Designing a minibinder against a ComGF family competence protein

This site on the ComGF family competence protein from Sharpea porci poses a problem of mixed chemistry: aromatic and aliphatic side chains lie among acidic ones. A binder has to cover the oily surface without stranding charges away from water.

Target sequence: MKIPKVQLDSDVSVGVKQLSDYLMTGVVESHNVELVYKDRENQEFRVFLNDHRLVKTPGYETLIMNIDEISFFEENDFLFIRIKRGHREFEYLIGDLYEKNSREIEEEHEEEIP

Starting binder, 70 residues: QNSKKEYIKEAKKLVQKVKKIKRKLKKSSKGKKKLKKEYRKARWELFMFLQNNLPDMLEIQKKFIKAIAQ

Backbone model:
């Protein structure tokens, strides 16, 4: 039986899309070492690399396997994930933080008046 | 292929929309709240478009986002 050629690293794209879907219905709280977000029910979730797997907890859902490194970063208030697998490196868009970042600036500017 | 070319063409159009509103925000002396709302909507349209397409397009998304700063 001849199996169609599987696109290399398509599982990375699928896992990233799933992560992005979770973030679309939630609120990103932070993205330093781990990505932390809350869903519509205000439940907190953490996304991080553990034992070469990108996982989401609570529930310990594995989003992507066989990952060597990850990092999160912002560009123009958009959130990206950088993923390294062997010699390949990927950067994917996963969120828009414009509203969150704008609110934080306004709060910092106005907050201290009793 | 044609669908990839159309994806890129639409993404560029959405980026230009975001950039146009961003320039208006920089020049605005009044009505900034309305322009910020328009900016937020244009950014969301771009984000949703980039996210609602085939997974094989995810790798080029950063280029479109960087173009906003240009």

All structures and outcomes here are computed predictions, and none comes from an experiment. The binder meets the target with helices 2 and 3. Each variant edits binder residues in the best design so far, and its edits are carried forward only where stated.

1. Problem: L50 in helix 2 rests on target L93, while E59 in helix 3 has no lasting contact. Does predicted binding get worse or better with L50→R/E59→Y? Solution: Worse, most likely. R50 still reaches target L93 and Y59 finds no partner, but the binder shifts and its K62 loses a salt bridge to target E91. Charge beside a leucine may be unwelcome, though either edit could be responsible.

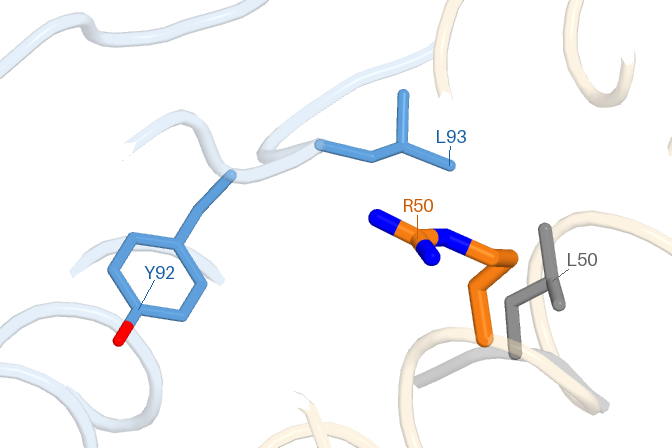
L50→R near target Y92 and L93, with the old side chain gray, the new one orange and target residues blue. The close-ups each come from a single predicted structure, whose polar contacts are dashed; the text counts only contacts that most of the models share.

2. Problem: R43 in helix 2 forms a salt bridge with target D96, hydrogen-bonds to the N76 and D77 backbone, and touches F78 and Y98. Binder E59 is unengaged. Could R43→F/E59→I weaken the interaction? Solution: Yes, it is predicted to. The binder moves, F43 retains only target F78, and I59 grazes target E89. Phenylalanine cannot replace arginine's polar bonds, a plausible cause.

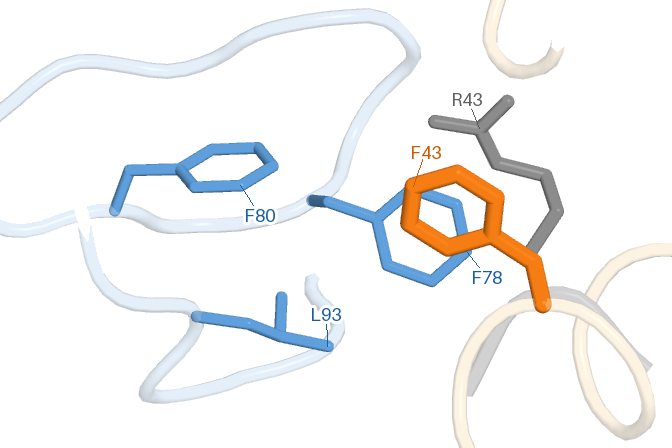
R43→F near target F78, F80 and L93, with the old binder laid onto the new pose.

3. Problem: Q51 in helix 2 hydrogen-bonds to target S20 and the L93 backbone, and loop residue P55 touches target S13. Is Q51→V/P55→N likely to strengthen binding? Solution: Yes, a gain is predicted, and both edits are kept. V51 settles against target M24 and L93, while N55 only brushes S13. Nonpolar packing may suit this patch better than hydrogen bonding, although replacing proline could also help.

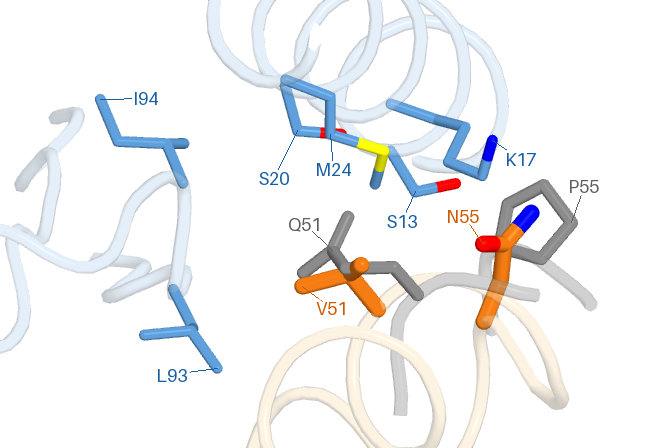
Q51→V/P55→N with target S13, K17, S20, M24, L93 and I94.

4. Problem: R43 holds its network around target D96. I65 in helix 3 touches target E75, F78 and F80, with a backbone hydrogen bond to N76. Is R43→Y/I65→L worse at binding than the best design so far? Solution: Yes, far worse in the prediction. The binder cannot be placed reliably, so its new contacts are unknown. Losing arginine's charge is a reasonable suspect, as in variant 2.

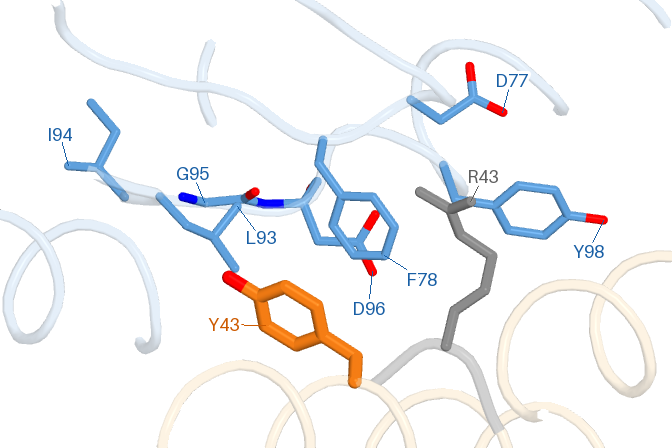
R43→Y with target D77, F78, L93, D96 and Y98.

5. Problem: R40 in helix 2 lies against target Y98 and E99, and I65 against target E75, F78 and F80. Does modelled binding get worse or better with R40→I/I65→L? Solution: Most likely neither. I40 keeps the same partners, and L65 covers target F78, F80 and L93. Preserved packing may explain the tie, which also casts suspicion on R43→Y in variant 4.

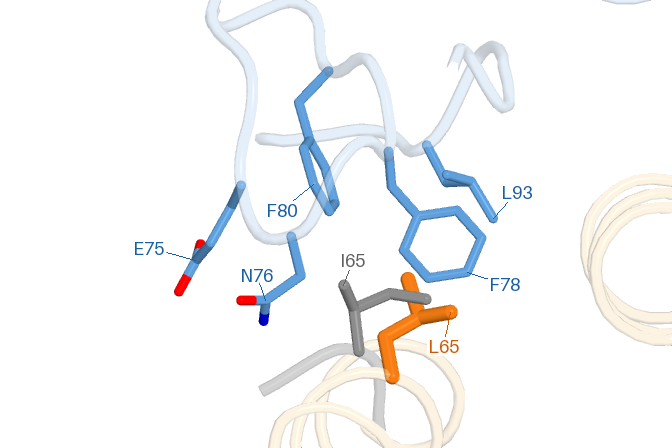
I65→L with target E75, N76, F78, F80 and L93.

6. Problem: In helix 2, Y39 leans on target Y98, and F47 covers target M24, L93, I94 and G95. Could Y39→W/F47→R weaken the interaction? Solution: Yes, a large loss is predicted. No dependable arrangement of the complex emerges. Burying arginine in a nonpolar patch is probably costly, but the bulkier tryptophan may contribute.

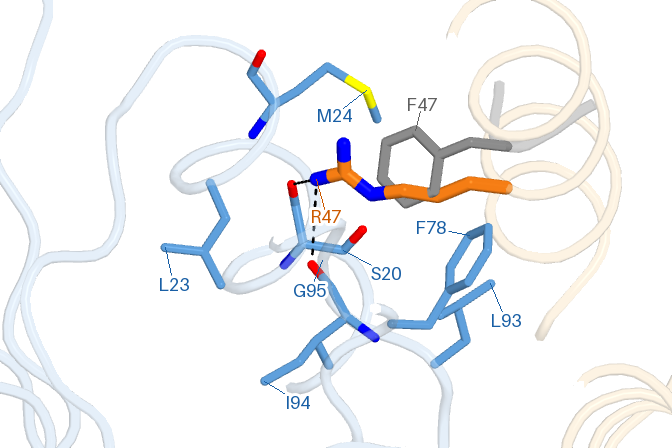
F47→R with target M24, F78, L93, I94 and G95.

7. Problem: F47 sits on that same patch, and Q61 in helix 3 touches target L93 and hydrogen-bonds to its backbone. Is F47→I/Q61→M likely to strengthen binding? Solution: No, it is expected to weaken it. I47 meets target F78, L93 and D96 but misses M24, I94 and G95. M61 touches target L93 without the hydrogen bond. The loss could reflect the missing flat ring, the missing amide, or both.

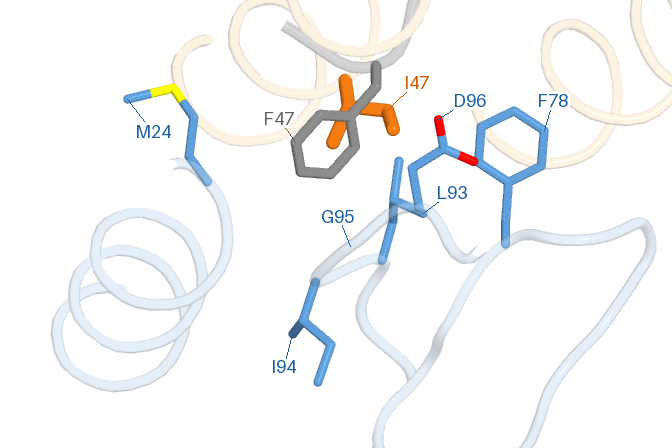
F47→I with target M24, F78, L93, I94, G95 and D96.

8. Problem: Y39 meets target Y98, one aromatic residue against another. Is Y39→V worse at binding than the best design so far? Solution: Yes, it is computed to be far worse. The binder's position becomes uncertain. Valine may be too short to reach target Y98, and it also favors helices only weakly.

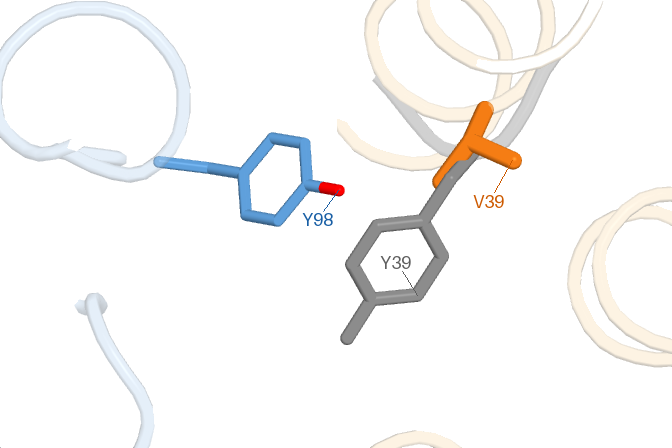
Y39→V beside target Y98.

9. Problem: L58 in helix 3 touches target S13 and Y92, while I65 lies on target E75, F78 and F80. Does predicted binding get worse or better with L58→M/I65→V? Solution: Most likely neither. M58 keeps target Y92, V65 keeps both target phenylalanines, and binder K62 gains a salt bridge to target E75. These conservative edits appear to preserve enough nonpolar contact.

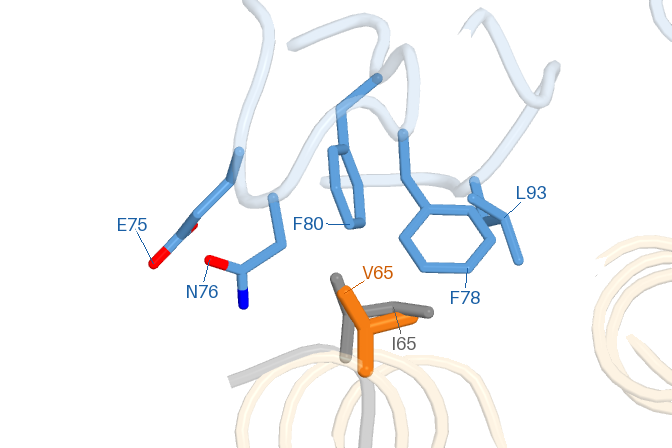
I65→V with target E75, N76, F78, F80 and L93.

10. Problem: Y39 has target Y98 as its partner. Could Y39→M weaken the interaction? Solution: Yes, weaker binding is predicted. M39 still touches target Y98, so the contacts alone do not explain the drop. A flexible chain may simply stand in poorly for a rigid ring.

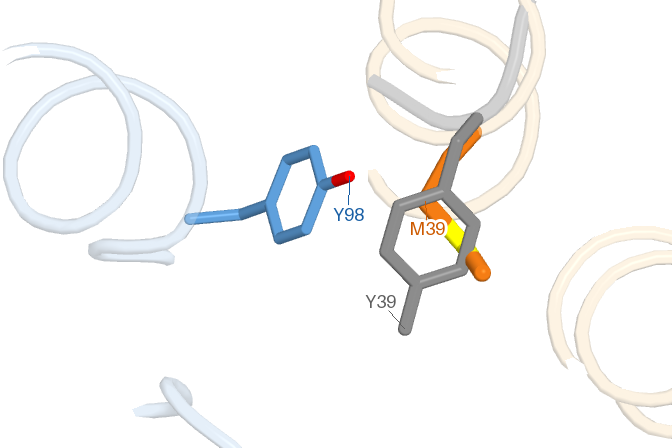
Y39→M beside target Y98.

11. Problem: L58 rests against target S13 and Y92. Is L58→I likely to strengthen binding? Solution: Yes, according to the prediction, and the edit is kept. I58 contacts target F80, E91 and Y92, and binder I65 now reaches target L93. Branching closer to the backbone seems to fit helix 3 better against the target's strands, even though binder Q61 loses its hydrogen bond.

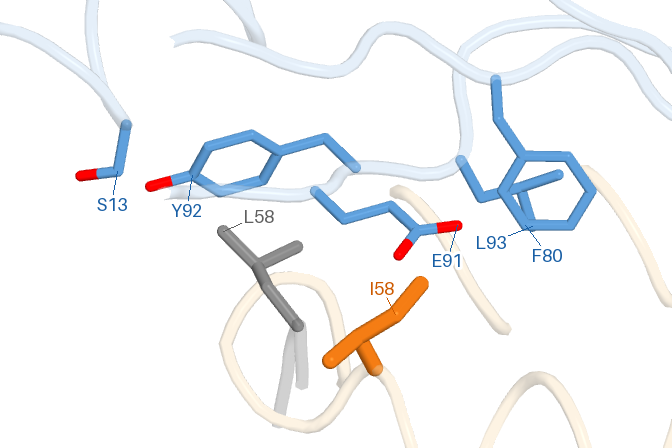
L58→I with target S13, F80, E91, Y92 and L93.

12. Problem: Q61 now simply lies against target L93. Is Q61→N worse at binding than the best design so far? Solution: Yes, it is predicted to be worse. N61 makes no lasting contact. Asparagine offers the same amide on a chain one carbon shorter, so reach probably matters here.

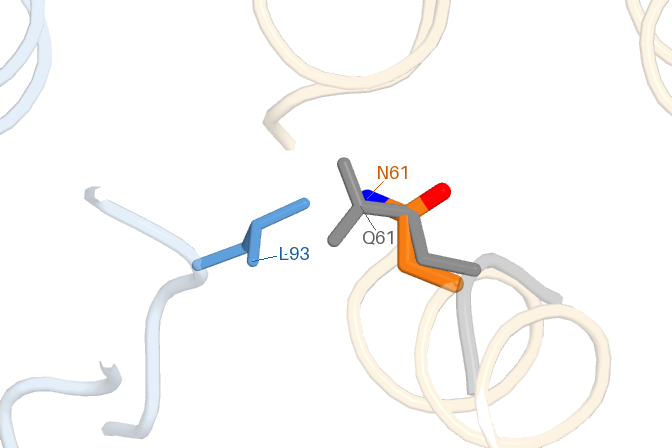
Q61→N beside target L93.

13. Problem: I65 touches target N76, F78 and L93. Does computed binding get worse or better with I65→S? Solution: Far worse, most likely. S65 keeps target F78 and has a backbone hydrogen bond to N76, but loses L93. A small polar side chain presumably leaves this oily surface poorly covered, and new salt bridges elsewhere do not compensate.

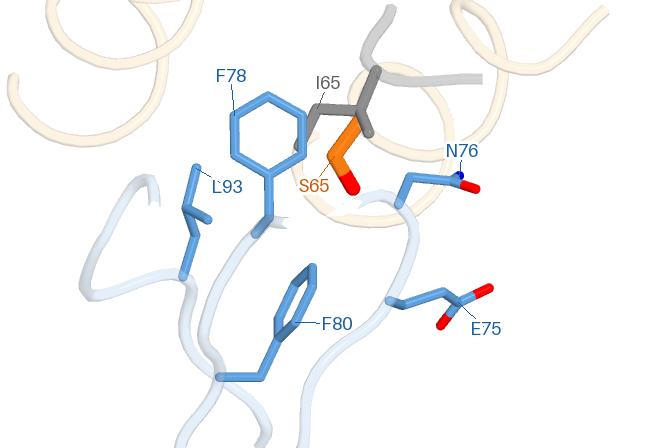
I65→S with target E75, N76, F78, F80 and L93.

14. Problem: L50 sits against target L93. Could L50→K weaken the interaction? Solution: Yes, the predicted loss is large. No trustworthy placement of the binder is found. Together with variant 1, this suggests that a positive charge is a poor neighbor for the target's leucine.

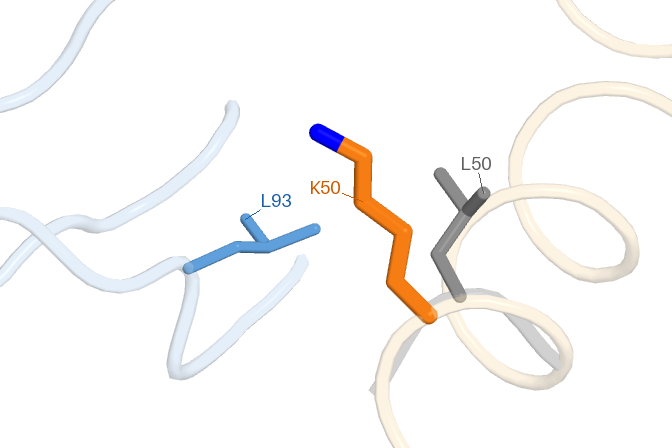
L50→K beside target L93.

15. Problem: In helix 2, R40 touches target Y98 and E99, and M48 touches target M24. Is R40→Y/M48→V likely to strengthen binding? Solution: Yes, stronger binding is predicted, and both edits are kept. Each position retains its partners, and Y40 adds a hydrogen bond to target E99. A ring bearing a hydroxyl may suit this aromatic and acidic pair, though valine's share of the gain is unknown.

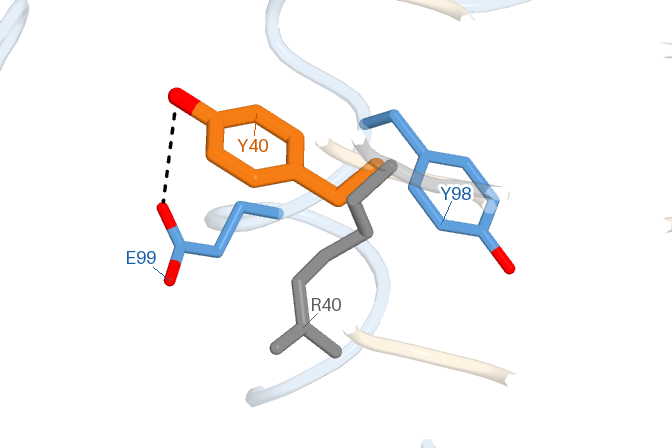
R40→Y beside target Y98 and E99.

16. Problem: V48 rests on target M24, and N52, also in helix 2, hydrogen-bonds to target K17. Is V48→H/N52→Q worse at binding than the best design so far? Solution: Yes, far worse as modelled. H48 still touches target M24, but Q52 has no stable partner, and binder V51 also loses target K17. The broken hydrogen bond or a polar ring beside methionine could be responsible.

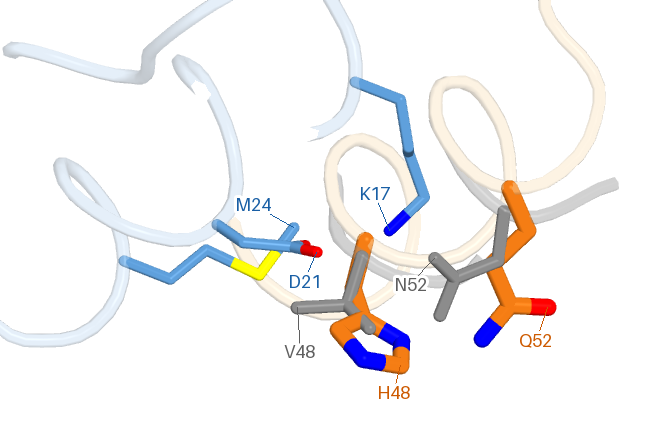
V48→H/N52→Q with target K17, D21 and M24.

17. Problem: Neither S28, in a binder loop, nor K32, in helix 2, stays in contact with the target. Does predicted binding get worse or better with S28→A/K32→R? Solution: Most likely neither. A28 and R32 are equally unengaged, which probably explains the tie.

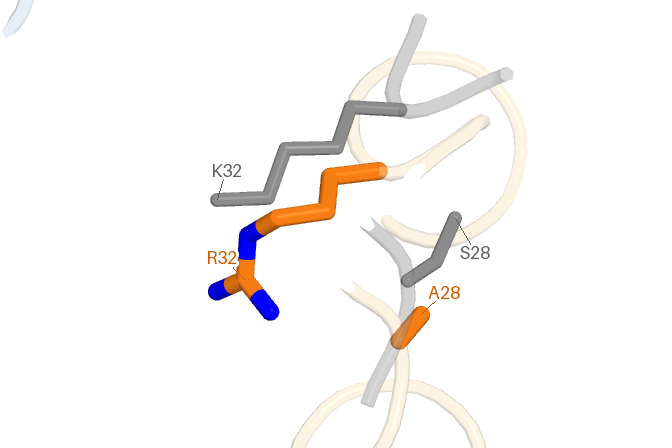
S28→A/K32→R, with no target residue near enough to draw.

18. Problem: K32 has no regular partner, whereas I65 covers target N76, F78, F80 and L93. Could K32→R/I65→A weaken the interaction? Solution: Yes, it is expected to weaken it greatly. R32 remains free, A65 reaches only target F78, and binder I58 loses target F80. Since variant 17 tolerates K32→R, alanine's small size is the likelier cause.

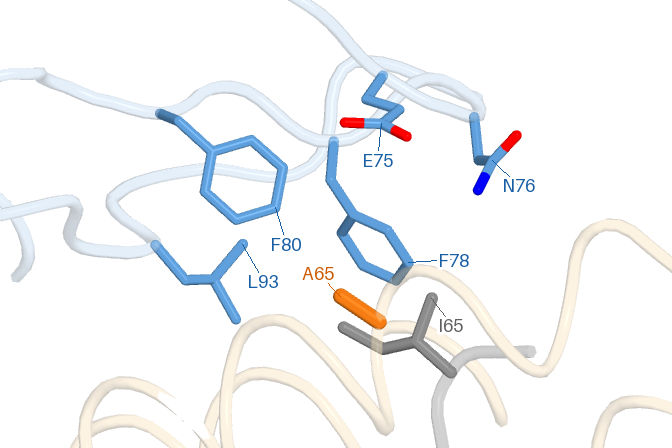
I65→A with target E75, N76, F78, F80 and L93.

19. Problem: Y40 touches target Y98 and hydrogen-bonds to E99. K62 in helix 3 lies on target F80 and forms salt bridges with E75 and E91. Is Y40→F/K62→Q likely to strengthen binding? Solution: No, predicted binding is far weaker. F40 keeps its packing without the hydrogen bond. Q62 stays on target F80 but trades the salt bridges for a hydrogen bond to E91. Both edits give up bonds to acidic groups, so either may account for the loss.

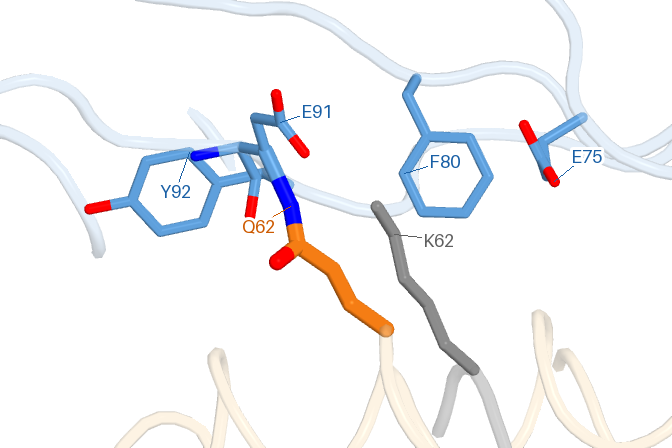
K62→Q with target E75, F80, E91 and Y92.

The best design overall is variant 15, which carries R40→Y/M48→V/Q51→V/P55→N/L58→I. It is predicted to bind far better than the starting design, and its interface is modelled with confidence.

Final sequence: QNSKKEYIKEAKKLVQKVKKIKRKLKKSSKGKKKLKKEYYKARWELFVFLVNNLNDMIEIQKKFIKAIAQ

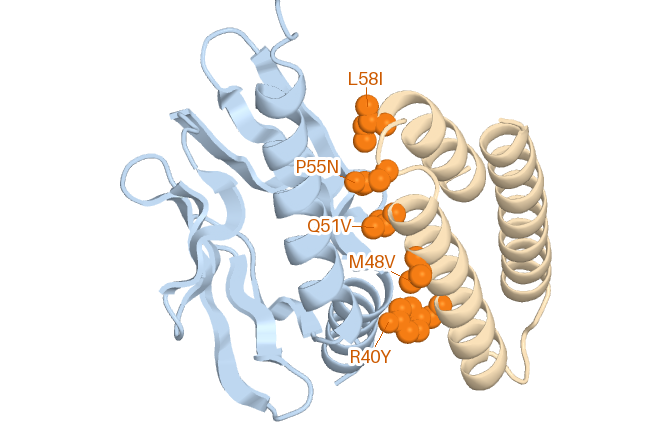
The final complex, with the target pale blue, the binder pale orange and side chains that differ from the start as orange spheres.

The predictions favor a binder that covers target M24, F78, F80 and L93 with nonpolar side chains, here F47, L50, V51, I58 and I65. Shape matters as well as oiliness: isoleucine outdoes leucine at binder position 58, while position 65 appears to accept isoleucine, leucine or valine. At position 61, glutamine is preferred to the shorter asparagine.

Around this core, the favored binder sets tyrosines at 39 and 40 against target Y98 and supplies partners for charged groups. Binder R43 pairs with target D96, K62 with target E75 and E91, Y40 with target E99, and N52 with target K17, although the evidence for these polar pairings comes from combined edits.

The predictions argue against positive charge at binder position 50 and possibly 47, serine or alanine at 65, valine or methionine at 39, and probably an aromatic ring in place of R43.